Designing a minibinder for an Asgard citrate lyase acyl carrier protein

The target is the citrate lyase acyl carrier protein from the Asgard group, possibly one domain of it: MKIKKSAQAGSLESCDILISVEPNKQGSGVEINLDSPAYKQFGQQILEEIKEIVEKMNIQDVKIDAIDKGSLSYTIKARTETALLRASESEEDNE

The starting binder is: NNNNYSSKETDKLMKKAHKLLKKAEIYLASGDDDESAEKLARKLEKYIQRLKKALKQSKDEEQRILLKHGIQHAKELLEQLQQ

The predicted pose of the binder on its target:
């Protein structure tokens, strides 16, 4: 899949994570910026879970900003997938 | 009226499932929790069935993706609790 536009999924509410994605230049790879209150203890795990979804979807070049508000692994993976899907394909005639 | 009601029920279900998943993760990481592995496993089995029912009724893709990942995570924790 290729990232064609900017998109978001999730929220800044408690127990959620806001995932924002945008195109990256060809060859720049996967760039992830993470803001989390649990960064010191769980930051590497959160980054690995985001990278796992990027790899599963076969995305080469993407920039991701993640703002974690106490989410769990399933939330991180679900929001990453939704944001990447929205950014890689046009939505049908729904806004 | 019915579609809005069903969506609100699914949101409440996901919030309760979130708390249960957090309890199961704490138990597996430390072994210290108020509940036994057997009790947590029974709760996970019940919530997996409720989440699957909600998934069959959900038409919102964002909600469906969230439910699918929640179900998968619950199944993984259930397997670990039953080892």
């Amino acid at each position: 899949m290729k990232i064609k536009k900017s998109a978001q999924a999730g929220s800044l509410e408690s127990c959620d994570i806001l995932i924002s994605v945008e195109p990256n230049k060809q060859g720049s790879g996967v760039e992830i910026n993470l803001d989390s209150p649990a960064y010191k203890q769980f930051g590497q795990q959160i980054l690995e879970e985001i990278k796992e979804i990027v790899e599963k979807m076969n995305i080469q070049d993407v920039k991701i900003d993640a703002i974690d508000k106490g989410s769990l692994s399933y939330t991180i993976k679900a929001r990453t997938e939704t944001a990447l899907l929205r950014a890689s394909e046009s939505e049908e005639d729904n806004e | 009226n019915n579609n809005n009601y069903s969506s609100k029920e699914t949101d409440k279900l996901m919030k309760k499932a979130h708390k249960l998943l957090k309890k199961a993760e704490i138990y597996l990481a430390s072994g210290d929790d108020d509940e036994s592995a057997e009790k947590l496993a029974r709760k996970l089995e019940k919530y997996i069935q409720r989440l699957k029912k909600a998934l069959k009724q959900s038409k919102d893709e964002e909600q469906r993706i969230l439910l699918k990942h929640g179900i998968q995570h619950a199944k993984e924790l259930l397997e670990q609790l039953q080892q």

All structures and effects described here come from a structural model, so they are plausible predictions that no experiment has checked.

1. What happens when the binder's third helix takes L66→M, H69→R and H73→Y? Computed binding goes down sharply, and the start remains the working design. All three original residues touch the target's Y74, and H69 also hydrogen-bonds to its E81. The model cannot place the variant reliably, so there are no new contacts to compare.

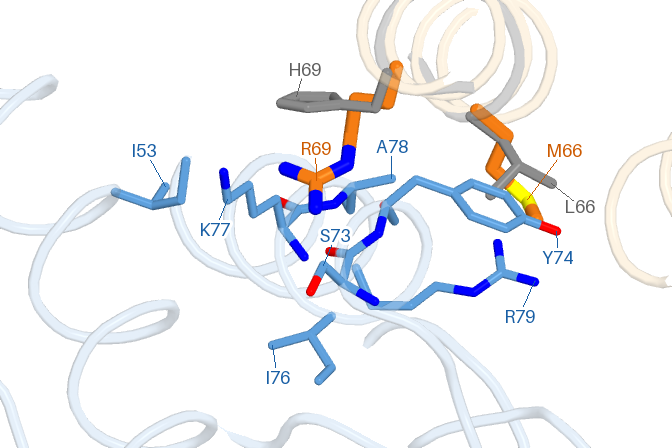
H69→R and L66→M, overlaid on the earlier pose near target Y74, K77 and A78, with old side chains gray, new ones orange and target residues blue. Only one of the repeated predictions is pictured each time, with dashes for its possible hydrogen bonds; the discussion ignores those that don't recur across predictions.

2. How does the binder fare with L21→F, E61→V and I65→D? Computed binding goes down a long way. F21 still meets the target's Y74, and V61 only grazes T82. I65 lay against target A78, E81 and T82, whereas D65 hydrogen-bonds to T82 but brings a negative charge close to E81. Repulsion and lost nonpolar contact probably contribute.

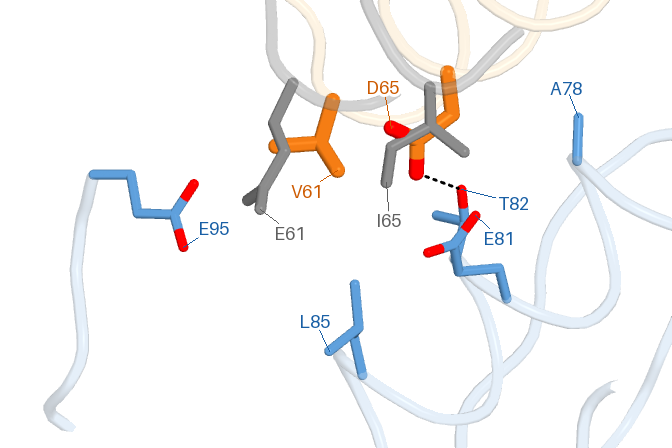
I65→D and E61→V beside target A78, E81, T82 and L85.

3. And with K8→A, K22→R, G70→A and H73→Y? Computed binding goes up, and this becomes the working design. Position 8 stays clear of the target. On the first helix, R22 gains a hydrogen bond to the backbone of the target's G70. The binder's A70 adds a methyl group against target Y74, while Y73 covers both S73 and Y74. H73→Y was also in step 1, so a mutation's companions matter.

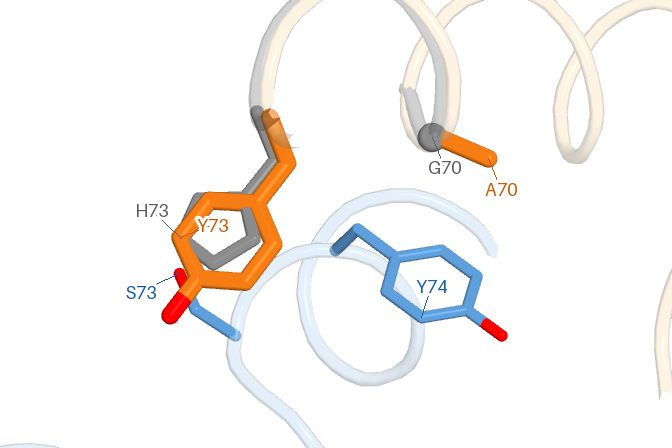
H73→Y and G70→A beside target S73 and Y74.

4. What follows from E61→Y, E62→D and Y73→W? Computed binding goes down. Y61 replaces a like-charge approach to the target's E89 with contact at T82. However, E62 formed salt bridges with target R79 and R86, and the shorter D62 keeps only R86. W73 also loses target S73. These losses seem to outweigh the gain.

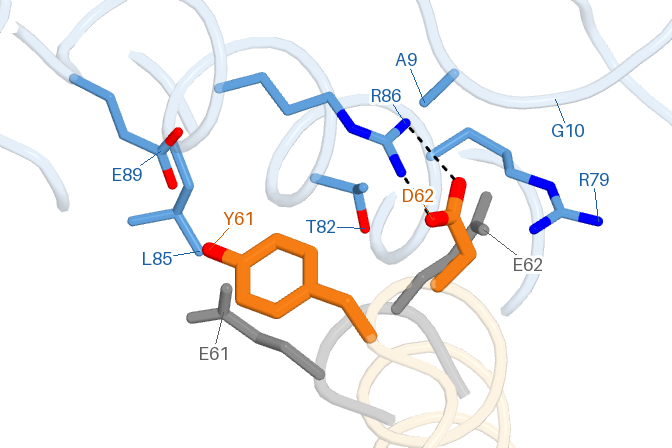
E62→D and E61→Y near target R79, T82, R86 and E89.

5. Suppose the mutations are R22→N, E62→D and I65→V: what then? The result is a large drop in computed binding. N22 loses the backbone hydrogen bond, D62 again misses the target's R79, and V65 keeps target A78 and E81 but loses T82. Each side chain is shorter than before, which suggests that reach matters.

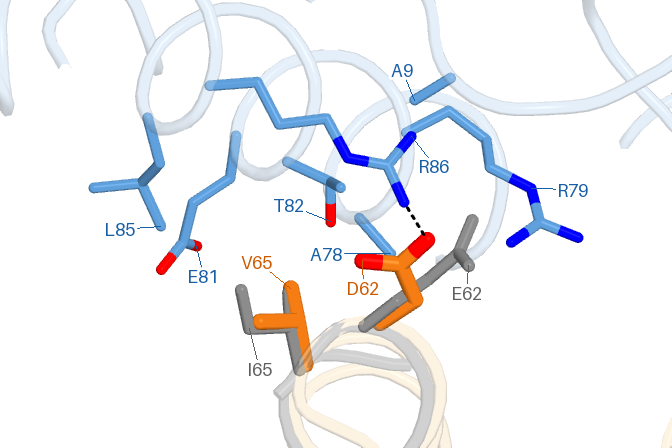
I65→V and E62→D near target A78, R79, T82 and R86.

6. Where do M14→E, H18→V and I65→F lead? Computed binding goes down steeply. E14 trades nonpolar contact with the target's Y74 for a hydrogen bond, while V18 loses its hydrogen bond to that ring's residue. F65 retains only target A78. The binder's H69 also loses target K77, A78 and E81, perhaps because the bulky phenylalanine nearby disturbs the fit.

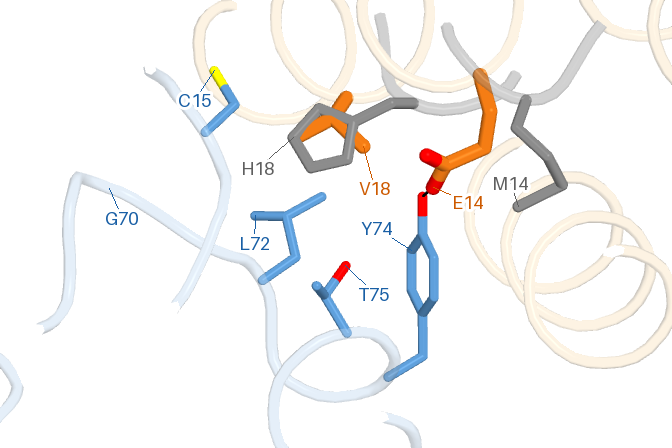
H18→V and M14→E near target C15, L72 and Y74.

7. What is the effect of E62→T, H69→A and A70→P? Computed binding goes far down, and the complex has no dependable arrangement. Threonine lacks the charge that paired with the target's arginines, and alanine cannot hydrogen-bond to its E81. Proline also tends to break a helix. Any of these could be responsible.

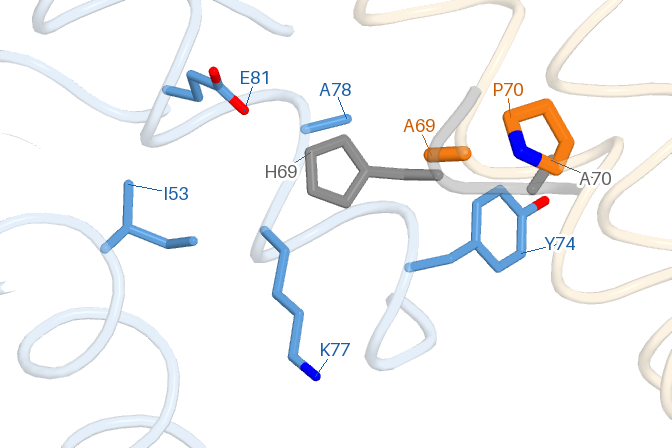
H69→A and A70→P near target Y74, K77, A78 and E81.

8. How about H18→V, E62→K, I65→F and L66→W? Again computed binding goes down heavily, with the binder's position left uncertain. Lysine would put a positive charge where E62 paired with target R79 and R86. Two large rings also replace the aliphatic side chains against target A78, so both repulsion and crowding are plausible.

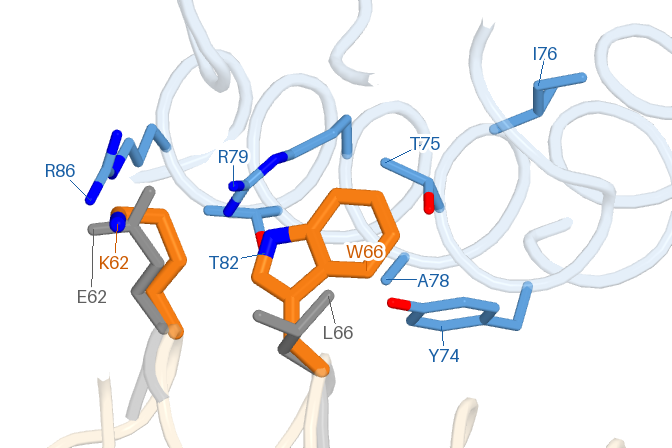
E62→K and L66→W, overlaid on the earlier pose near target A78, R79 and R86.

9. What do L21→F, E62→P and L66→Q do? They send computed binding down. F21 preserves the contact with the target's Y74, but P62 gives up both salt bridges and keeps only T82. L66 spanned target Y74, A78 and R79, whereas the polar Q66 meets just A78. The third helix probably loses both electrostatic and nonpolar support.

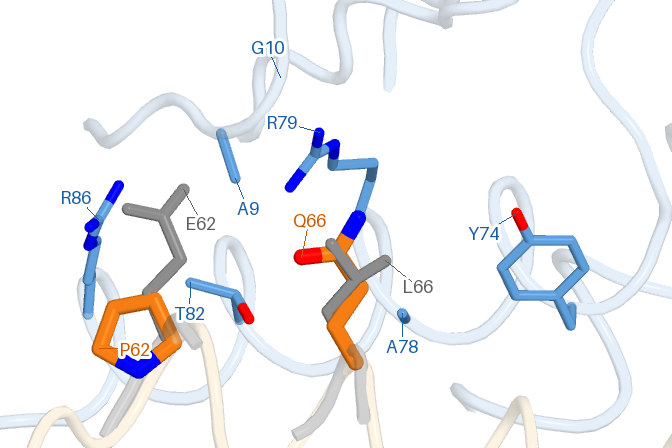
E62→P and L66→Q near target Y74, A78, R79 and R86.

10. What comes of H18→F, R22→F, I65→R and L66→Y? Computed binding goes down by a wide margin. R65 forms a salt bridge with the target's E81, Y66 hydrogen-bonds to T75, and F18 reaches S71. Against that, the hydrogen bonds from binder positions 18 and 22 disappear, as does position 65's contact with target A78. New contacts evidently need not mean a better fit.

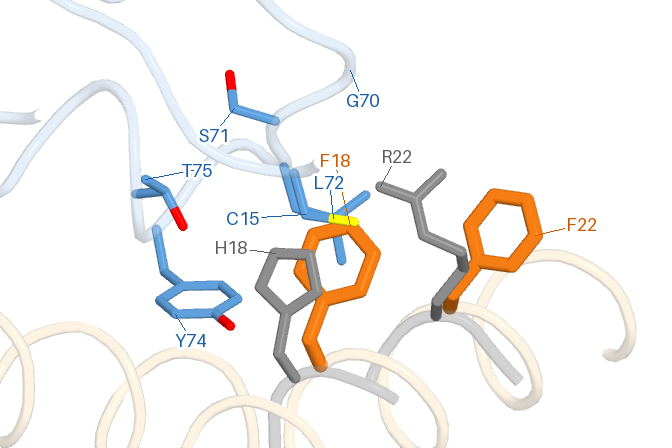
H18→F and R22→F near target C15, G70, L72 and Y74.

11. How does the design respond to H18→N, K39→E and E61→R? Computed binding goes up, making this the working design. N18 keeps the hydrogen bond to the target's Y74, and position 39, on the second helix, makes no lasting contact. E61 sat near the target's negative E89, while R61 forms a salt bridge with it and leans on L85. The charge reversal may help, although R61 also approaches the target's positive R86.

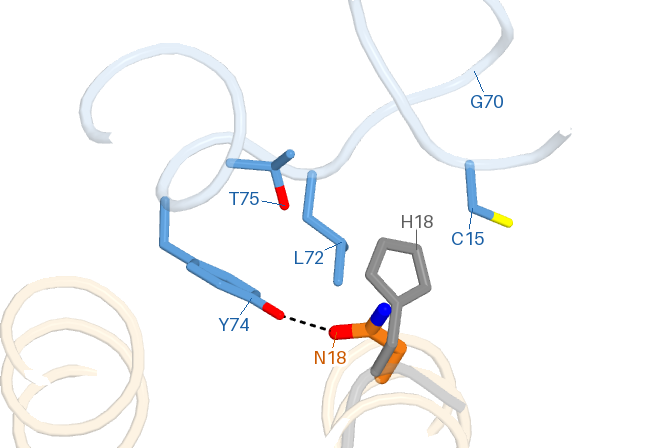
H18→N near target C15, L72 and Y74.

12. What about E25→Y, I65→K and Y73→F? A large fall in computed binding follows, and the model finds no trustworthy placement. E25 only brushed the target's L72, and F73 differs from tyrosine by one hydroxyl. Putting charged lysine where I65 covered target A78 is a reasonable suspect, but the step does not isolate it.

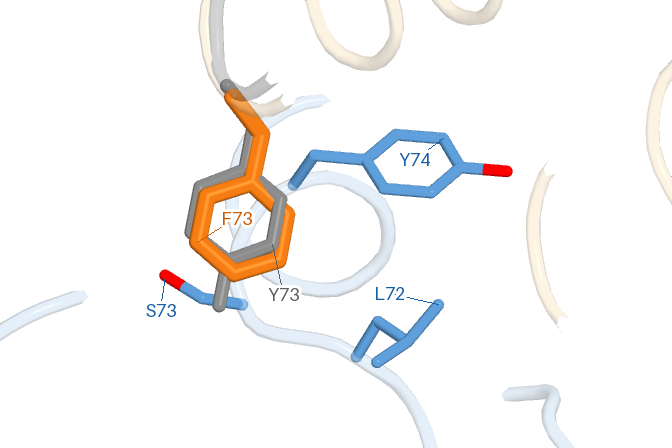
Y73→F, overlaid on the earlier pose beside target L72, S73 and Y74.

13. Which way do N18→H, R61→Q, L66→M and E79→S move things? Computed binding goes down. H18 makes the same contacts as N18, M66 keeps leucine's and adds target T75, and binder position 79 stays outside the interface. Q61 loses the salt bridge to target E89 and most of its contact with L85, the most visible candidate for the decline.

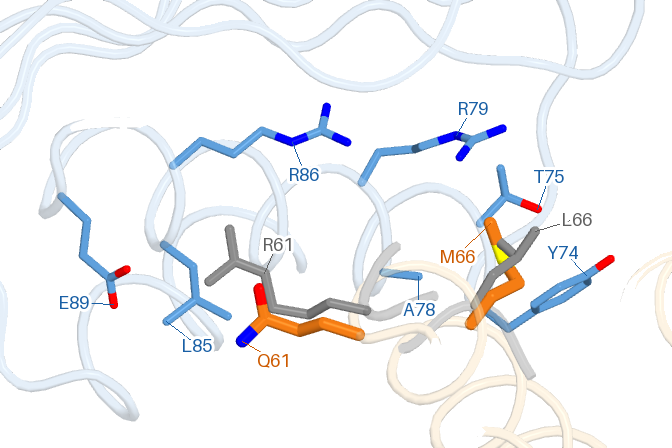
L66→M and R61→Q near target Y74, T75, L85 and E89.

14. What happens with E25→F, A29→M and Q80→K? Computed binding goes up, and all three enter the working design. On the first helix, F25 and M29 both settle against the target's F42, which neither position touched before. Binder position 80 makes no steady contact. Covering an aromatic ring with nonpolar side chains probably outweighs the contacts that the binder's N18 and L21 lose with target L72.

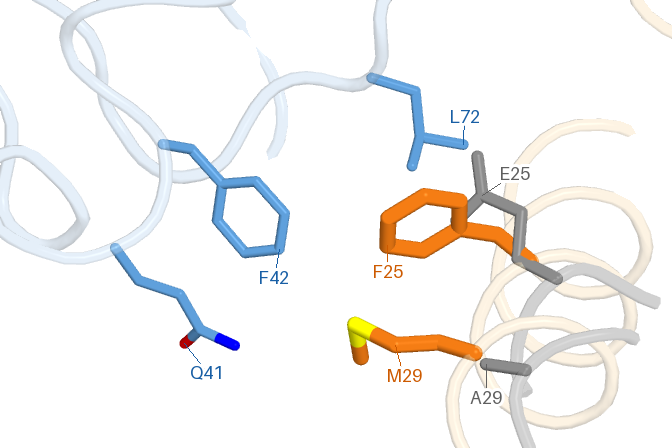
E25→F and A29→M near target Q41, F42 and L72.

15. How do L21→F, I65→F and L66→A turn out? Computed binding goes down markedly. F21 stays on the target's Y74, but F65 leaves A78 for L85, and A66 hardly reaches Y74 or A78. With both third-helix side chains off the target's A78, the middle of the interface is probably poorly filled.

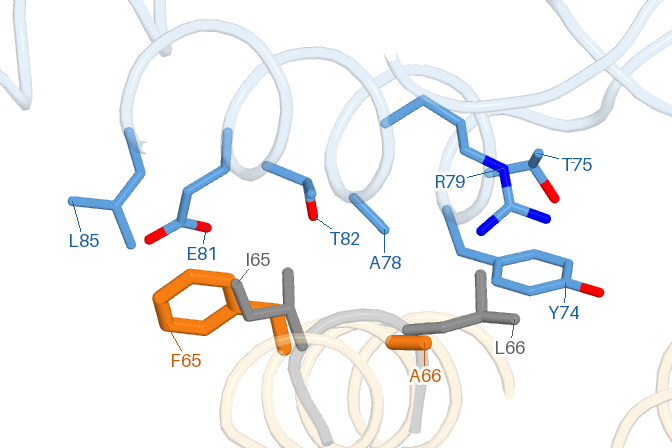
I65→F and L66→A near target Y74, A78, E81 and L85.

16. What do M14→N, R61→M and A70→G bring? Computed binding holds about level, and the working design stays. N14 and G70 only skim the target's Y74. M61 loses the salt bridge to target E89, but keeps L85 and removes the like charge near R86. Since Q61 lost most of that L85 contact in step 13, nonpolar contact may matter here as much as charge.

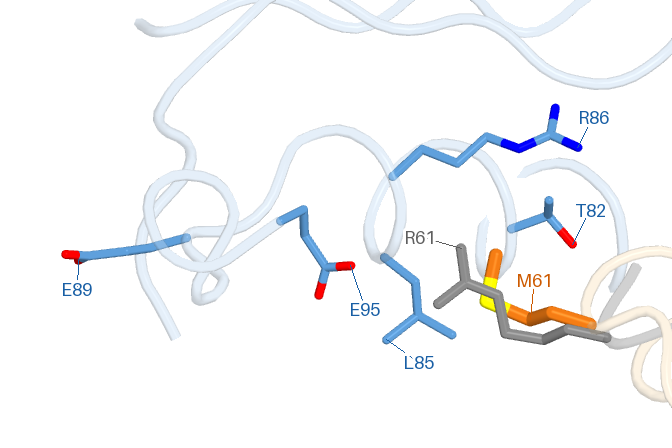
R61→M near target L85, R86 and E89.

17. And R22→Q, A70→L and Y73→H? Here computed binding goes down substantially. Q22 still touches the target's L72 but loses the hydrogen bond to its G70 backbone. H73 keeps target Y74 while giving up L72 and S73. L70 meets Y74 as alanine did, though its bulk may be awkward there. The hold on this target loop appears to loosen.

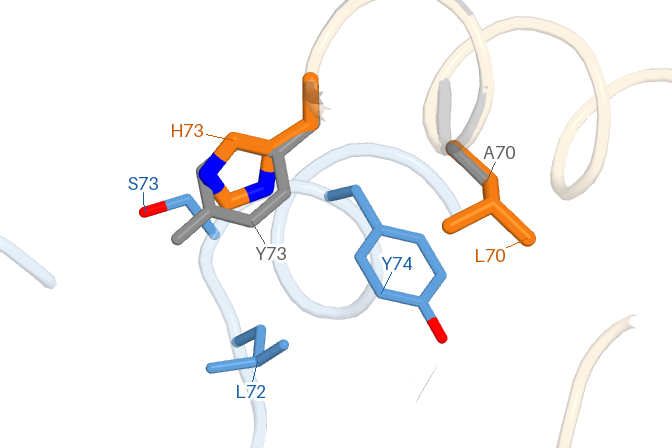
Y73→H and A70→L beside target L72, S73 and Y74.

18. What results from F25→E, R61→T, I65→F and L66→A? Computed binding goes down a great deal. The binder's E25 and M29 both lose the target's F42, and T61 loses E89 and scarcely reaches L85. As in step 15, F65 and A66 leave target A78 largely uncovered. Several parts of the interface appear to weaken together.

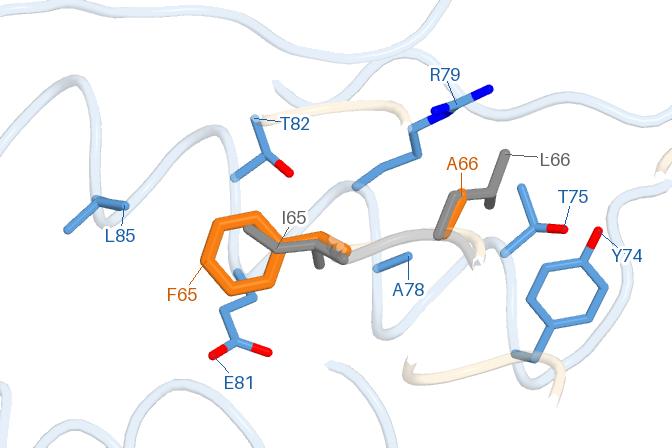
I65→F and L66→A near target Y74, A78, T82 and L85.

The best design overall comes from step 14 and carries the mutations of steps 3, 11 and 14. Its computed binding is far above that of the start, and the model is confident of its interface.

Its sequence is: NNNNYSSAETDKLMKKANKLLRKAFIYLMSGDDDESAEELARKLEKYIQRLKKALKQSKDREQRILLKHAIQYAKELLEKLQQ

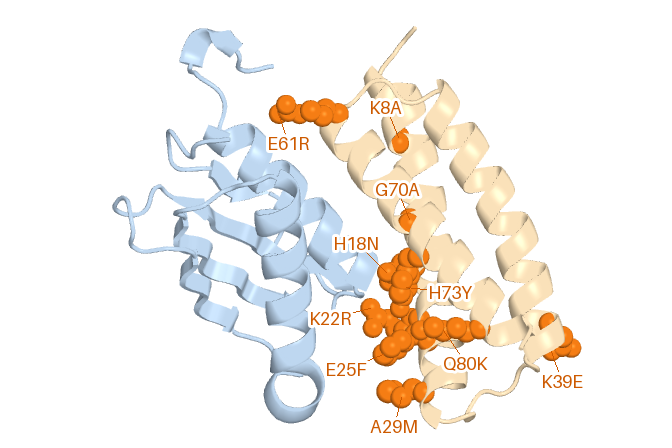
The final complex, with the target pale blue, the binder pale orange and side chains that differ from the start as orange spheres.

What, then, does this target want? The predictions favor a binder that surrounds the target's Y74 and covers its A78. On the binder's third helix, that means medium-sized aliphatic residues, I65 and L66, with H69 hydrogen-bonding to target E81. They also favor E62, long enough to reach both target R79 and R86, a small residue at 70, and Y73 spanning target L72 to Y74. Position 61 appears to suit a long side chain, arginine or methionine, against target L85.

On the first helix, the predictions favor a hydrogen-bonding residue such as N18 toward target Y74, L21 against the same ring, R22 reaching the target's G70 backbone, and nonpolar F25 and M29 over its F42. Binder position 14 seems more forgiving.

They disfavor shortening or reversing the charge at binder position 62, putting charges or aromatic rings at 65, stripping back or greatly enlarging 66, replacing H69, and placing proline in the third helix. Because every step changes several residues, these preferences are inferences from combinations of mutations.